Engineer: The target is a polymerase nucleotidyl transferase domain-containing protein.

Target sequence: MIDLPQEQLETVRRILSGHVHGAEIRVFGSRVQGNAKPWSDLDLVIIGNKKLELGALGDLREAFEESDLPIRIDVLDWHSISSEFRKVIQARFELL

Starting minibinder: SLEERLVPLYLGRLAEVPGVSPDERRRFESKLRMRLRATAGDPAAQIVVVAEAFANFVRDHNRRQRAAQ

Modelled complex:
Amino acid sequence: MIDLPQEQLETVRRILSGHVHGAEIRVFGSRVQGNAKPWSDLDLVIIGNKKLELGALGDLREAFEESDLPIRIDVLDWHSISSEFRKVIQARFELL
Amino acid sequence: SLEERLVPLYLGRLAEVPGVSPDERRRFESKLRMRLRATAGDPAAQIVVVAEAFANFVRDHNRRQRAAQ
């Protein structure tokens, strides 16, 4: 279970659907580990077929910042993170 | 390692920011280590992501402080 109000999850999904297509989205970090604070970030990783184009991640981050979400959405590209960190995410995640 | 040098550096910089609680400091440290691990093996990226993490944290902290008043 992702520890975030359903309304905020729906906003996150809506923004993602407008920017990312055909990719798996995983939630990791405190909101899936049972230790989130109300102000904790939502940590996401995007797993597409390939690395996101230059600027695409920035556009997505800007869309989240312009939203009325009360928390920061921290977005990583699976293809841009270390193999060691992929193992950390794989150990505990939820699909978005 | 770069992590062992950068984490104390940025925690020291955070100590100069007024109104940061011990819980917020621990949360920042955890985020910092997460970003450094995500970019392990790329020192140039590590320098960038910790600076971004600090700037974002300070901005969000200041926003929360204003909202609480």

Analyst: All structures and binding effects here are computed estimates, which only experiments could confirm.

Engineer: Consider R37L in the starting binder. Is it predicted to raise, lower, or preserve binding to the target?

Analyst: It raises predicted binding by a wide margin. Arg37, in the binder's second helix, rests against target Phe85 and forms a backbone hydrogen bond to target Ser82. Leucine keeps both and adds packing with target Glu84, although binder Lys31 stops packing against target Asp41. A compact hydrophobic side chain probably suits this aromatic patch better than a long, charged one. R37L becomes the current lead.

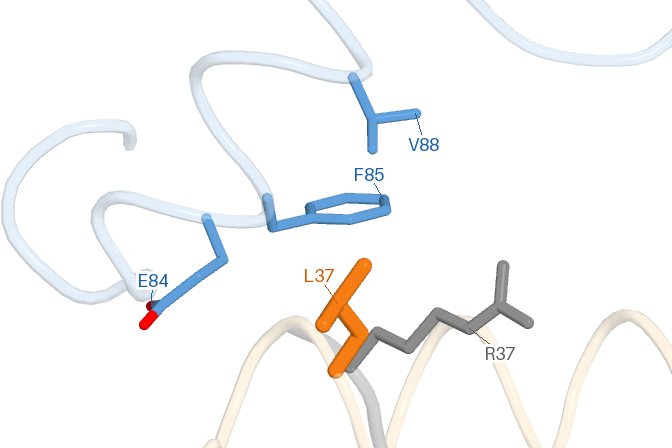
R37L beside target Glu84, Phe85 and Val88, with the old side chain in gray, the new one in orange and target residues in blue. The close-ups each come from a single predicted structure, whose polar contacts are dashed; some don't hold up in repeat predictions, and the text doesn't count them.

Engineer: Would adding R27W tighten or loosen the modelled grip on the target?

Analyst: Neither, likely. Binder Arg27, also in helix 2, hydrogen-bonds to the backbone of target Asn35 but lies against the similarly charged target Lys37. Tryptophan instead leans on target Trp39, Ser40 and Asp41, while binder Asp23 gains packing and a salt bridge with that lysine. The gains and losses seem to cancel, so the current lead stays.

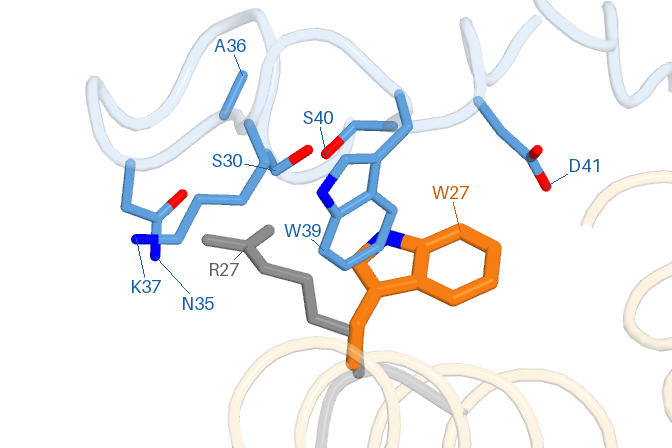
R27W among target Asn35, Lys37, Trp39, Ser40 and Asp41.

Engineer: Is the K31Q variant expected to be a stronger binder than the current lead?

Analyst: No, it is predicted to be far weaker. Binder Lys31 reaches from helix 2 to form salt bridges with target Asp41, Asp43 and Asp74. With glutamine, no reliable bound arrangement emerges. A neutral amide cannot balance that concentrated negative charge, which may explain the loss. Lys31 stays.

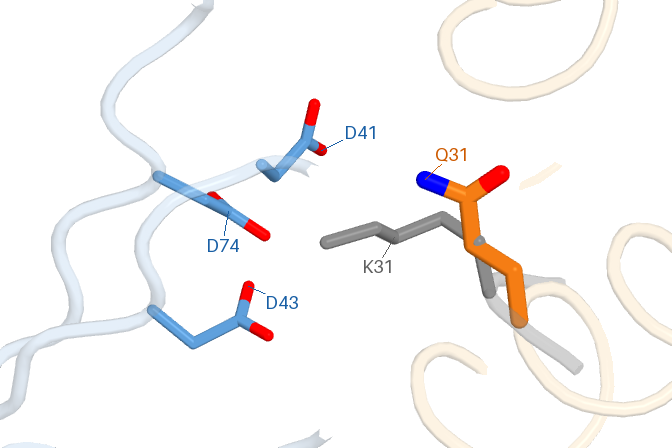
K31Q with target Asp41, Asp43 and Asp74.

Engineer: Is the A38H variant predicted to bind the target worse?

Analyst: Yes, much worse. The binder's Ala38, in helix 2, nestles against target Ile81 and Phe85, close enough for its backbone to hydrogen-bond with that of target Ser82. The histidine variant cannot be placed on the target with confidence. Its ring is plausibly too bulky for such a close approach, and alanine is kept.

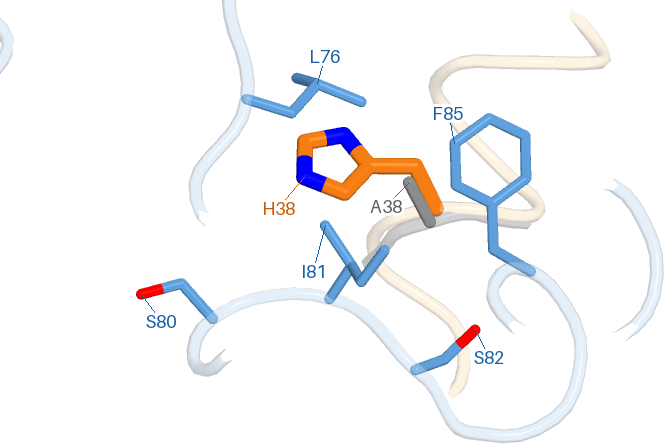
A38H near target Leu76, Ile81, Ser82 and Phe85.

Engineer: Does N56Y reduce computed binding to the target?

Analyst: Yes, it reduces it sharply. Asn56, in the binder's third helix, lies against target Arg72. Tyrosine leaves the complex too uncertain for any new contacts to be read. A large ring may be hard to accommodate beside that arginine. The substitution is dropped.

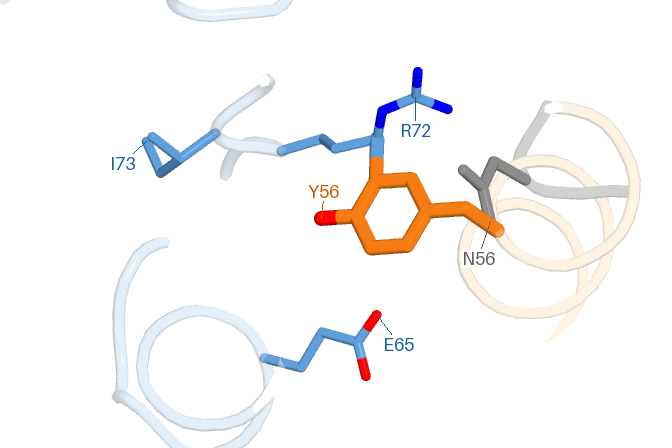
N56Y with target Glu65, Arg72 and Ile73.

Engineer: Consider D60E. Does it raise, lower, or preserve predicted binding?

Analyst: It lowers it greatly. Binder Asp60, in helix 3, forms a salt bridge with target Arg72, despite sitting near the negative target Asp41. Glutamate has the same charge but only grazes the arginine. Its extra methylene apparently puts the carboxylate out of position, so the current lead keeps aspartate.

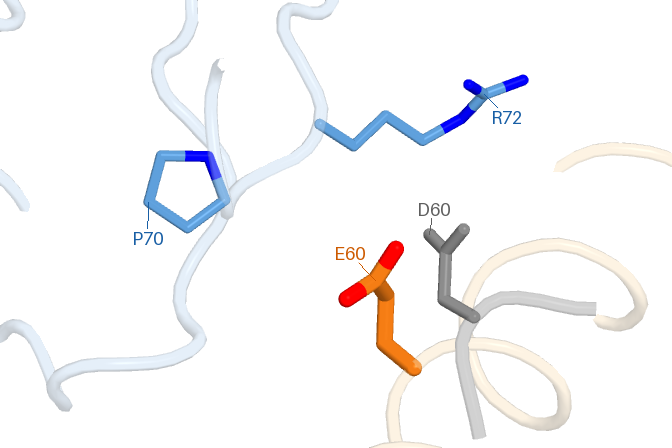
D60E beside target Pro70 and Arg72.

Engineer: Would M34I be expected to tighten or loosen the grip?

Analyst: Loosen it, and by a lot, in the prediction. From helix 2, binder Met34 touches both Phe28 and Phe85 of the target, whereas isoleucine reaches only Phe85. Both side chains are hydrophobic, but spanning these rings seems to take methionine's longer, unbranched shape. Met34 remains.

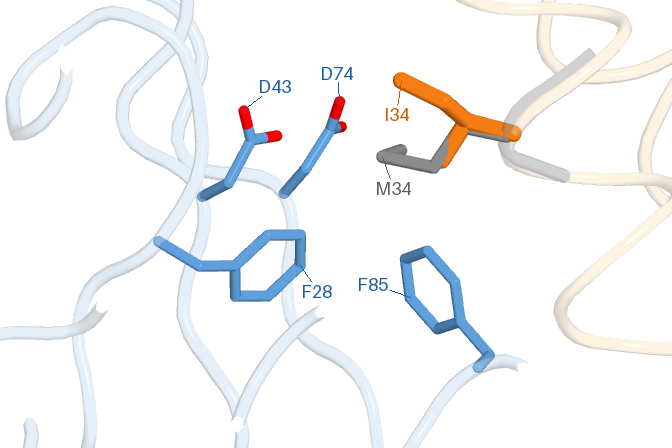
M34I among target Phe28, Asp43, Asp74 and Phe85.

Engineer: Is the K31R+D60S variant a stronger predicted binder than the current lead?

Analyst: No, far weaker. The original residues pair with the target's aspartate cluster and its Arg72, respectively, and the variant gives no trustworthy complex. Arginine keeps a positive charge but may fit the cluster poorly, while serine gives up a negative charge. Either could be responsible, and neither is carried forward.

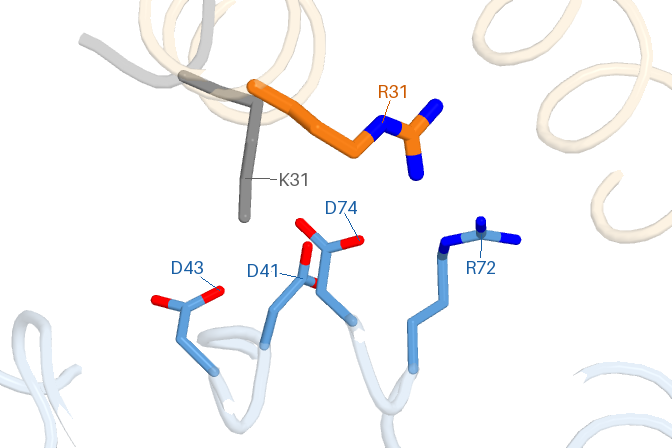
K31R with target Asp41, Asp43, Arg72 and Asp74.

Engineer: Is the R26E+D60S variant expected to bind worse?

Analyst: Yes, far worse in the prediction. Binder position 26, in helix 2, makes no lasting contact as either arginine or glutamate. Serine at 60 loses the salt bridge to target Arg72 without replacing it. Binder Met34 also parts from target Phe28, and binder Ala38 from target Ile81. The missing bridge is a reasonable suspect given D60E, but the charge reversal at 26 could contribute. Both substitutions are set aside.

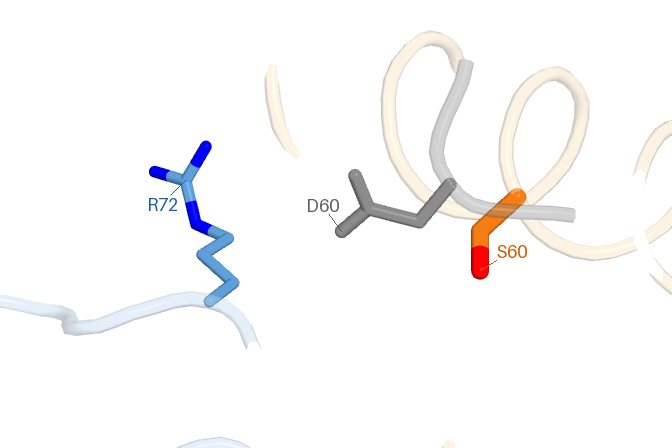
D60S beside target Arg72.

Engineer: Does L37P reduce predicted binding?

Analyst: Yes, it reduces it. Binder Leu37 contacts target Glu84 and Phe85 and makes the backbone hydrogen bond to target Ser82. Proline holds no consistent contact, and the binder sits differently on the target. Because proline lacks a backbone NH and restricts the chain's shape, it may distort this part of helix 2. Leucine stays.

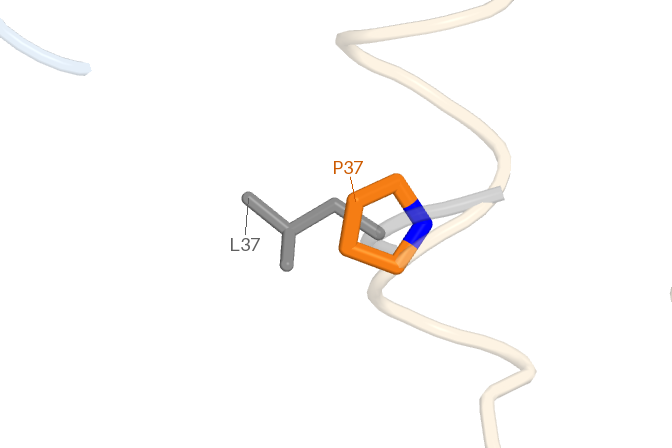
L37P, with the old binder laid onto the new pose and no target residue near enough to draw.

Engineer: Consider K31N. Is it expected to raise, lower, or preserve binding?

Analyst: It lowers predicted binding steeply. Asparagine cannot reproduce lysine's salt bridges to target Asp41, Asp43 and Asp74, and the variant finds no dependable binding position. Together with K31Q, this suggests that polarity cannot stand in for positive charge here. The current lead is unchanged.

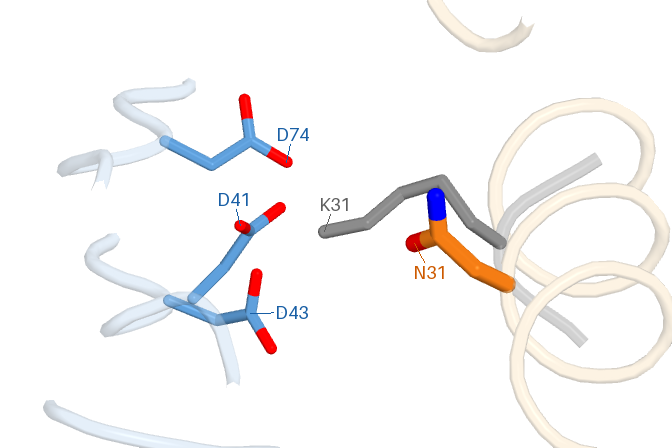
K31N with target Asp41, Asp43 and Asp74.

Engineer: Would R35H+R59K tighten or loosen the computed grip?

Analyst: Tighten it. In helix 2, binder Arg35 forms a salt bridge with target Asp74 but sits near the positive target Arg61. Histidine hydrogen-bonds to the same aspartate without that charge conflict. In helix 3, binder Arg59 pairs with target Glu65 but lies close to target Arg72, and lysine keeps only the favorable pairing. Both substitutions may relieve repulsion, though their contributions cannot be separated. They join R37L in the current lead.

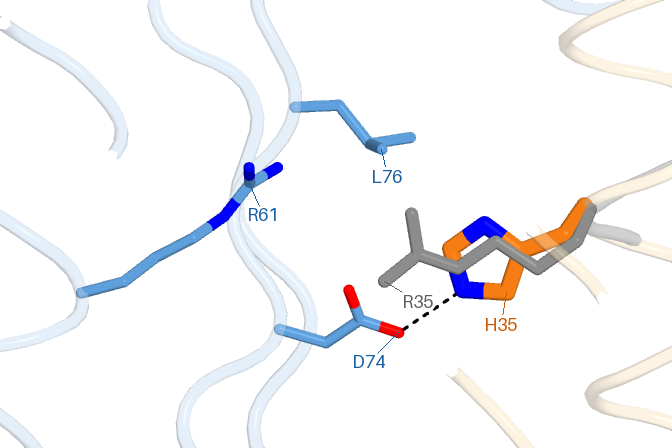
R35H near target Arg61, Asp74 and Leu76.

Engineer: Is the D23E+N56M variant predicted to bind more strongly than this new lead?

Analyst: No, much more weakly. Binder Asp23, in helix 2, only brushes target Lys37 and Trp39, while glutamate settles against both and forms a salt bridge with the lysine. Binder Arg27 also gains contact with that tryptophan. Methionine at 56 touches target Arg72 as asparagine does, but binder Asp60 loses its bridge to that arginine. This loss may outweigh the gains, though it cannot be pinned on either substitution. Neither is kept.

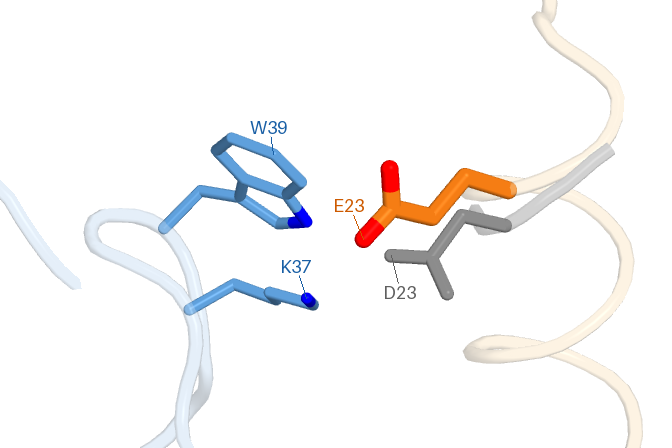
D23E beside target Lys37 and Trp39.

Engineer: Is the A38V+N56Y variant going to bind worse in the predictions?

Analyst: Yes, far worse. Valine retains alanine's contacts and adds target Leu76, while tyrosine keeps target Arg72 and adds target Glu65. Meanwhile, binder Arg27 leaves target Asn35 and Lys37 for Trp39. These contacts do not readily explain so large a drop. N56Y also fares badly alone, so valine's own effect is unclear. The current lead stands.

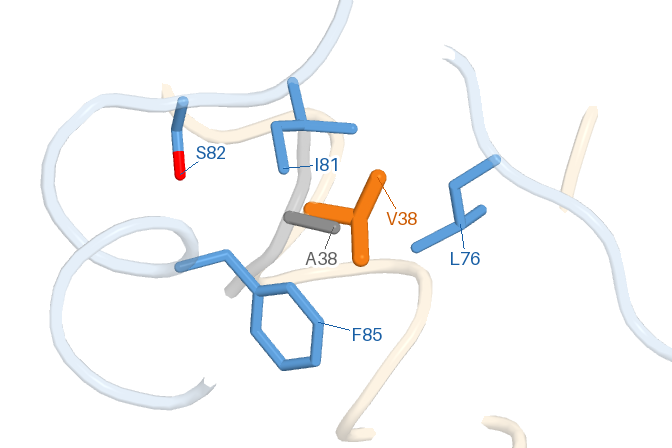
A38V among target Leu76, Ile81, Ser82 and Phe85.

Engineer: Does R27Y reduce predicted binding to the target?

Analyst: No, it increases it. In the current lead, binder Arg27 hydrogen-bonds to target Ser40 and the backbone of target Asn35, but still presses against the positive target Lys37. Tyrosine lies against target Trp39 and Ser40 and hydrogen-bonds to the backbone of target Asp41. Binder Asp23 gains packing and a salt bridge with target Lys37.

R27W makes similar contacts with no net benefit but lacks that hydrogen bond, so tyrosine's hydroxyl may be the difference. The comparison is imperfect because the two variants build on different leads. R27Y is carried forward.

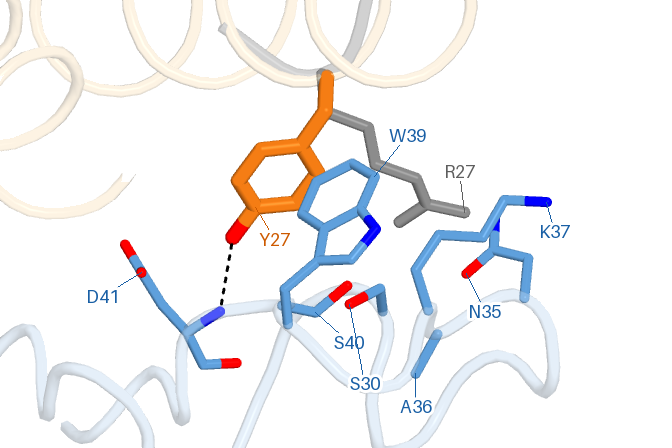
R27Y among target Asn35, Lys37, Trp39, Ser40 and Asp41.

Engineer: Consider E24Q. Does it raise, lower, or preserve computed binding?

Analyst: It roughly preserves it. At this helix 2 position, glutamate and glutamine both rest on target Trp39, suggesting that shape matters more than charge. Binder Asp23 loses its packing against target Lys37 at no evident net cost. The current lead keeps Glu24.

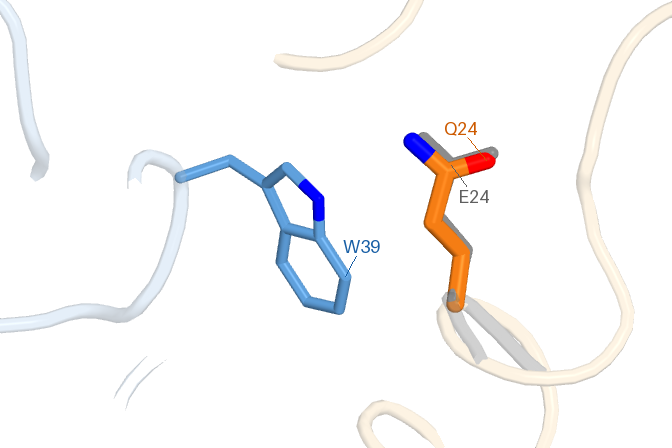
E24Q beside target Trp39.

Engineer: Would A38F tighten or loosen the predicted grip?

Analyst: Loosen it severely. Phenylalanine retains alanine's contacts with target Ile81 and Phe85 and the backbone hydrogen bond to target Ser82, and it adds target Leu76. The contacts alone do not account for the drop, but crowding would fit the results with histidine and valine too. Ala38 stays.

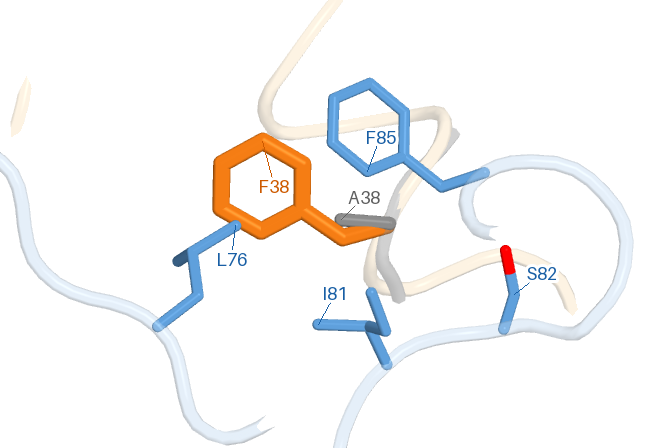
A38F among target Leu76, Ile81, Ser82 and Phe85.

Engineer: Which design comes out best overall?

Analyst: The one carrying R27Y+R35H+R37L+R59K. It is predicted to bind far better than the start, and its interface is modelled with confidence.

Final sequence: SLEERLVPLYLGRLAEVPGVSPDERRYFESKLRMHLLATAGDPAAQIVVVAEAFANFVKDHNRRQRAAQ

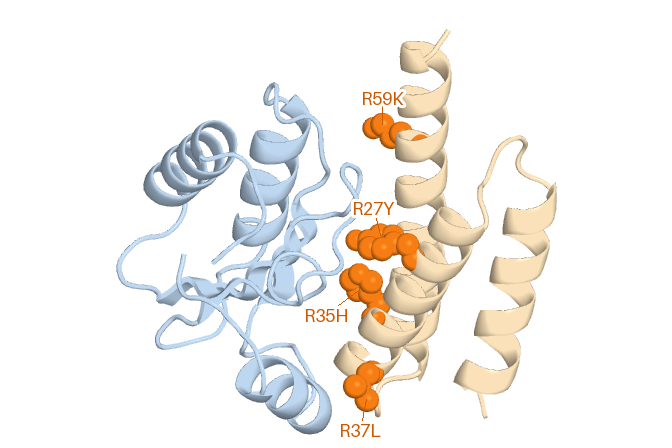
The whole final complex, with the target in pale blue, the binder in pale orange and the side chains that differ from the start as orange spheres.

Engineer: What does this target want from a binder?

Analyst: The predictions favor a helix 2 that combines a well-placed charge with close hydrophobic packing. Binder position 31 prefers lysine, facing target Asp41, Asp43 and Asp74. Around target Phe85, the favored binder residues are a long, flexible methionine at 34, a hydrophobic leucine at 37 and a small alanine at 38. Tyrosine at 27 suits the target's Trp39 loop, offering both a ring and a hydrogen bond, while binder position 24 tolerates losing its charge.

On helix 3, the predictions favor binder Asp60 paired with target Arg72, with the modestly sized binder Asn56 alongside. Binder His35 and Lys59 are favored as a pair, probably because they engage target Asp74 and Glu65 with less repulsion from the target's arginines.

They argue against neutral amides at binder position 31, isoleucine at 34, proline at 37, bulky rings at 38 or 56, and a longer acid or, less certainly, a neutral residue at 60. Extra contacts do not guarantee better predicted binding, and the length and shape of a side chain appear to matter along with its chemistry.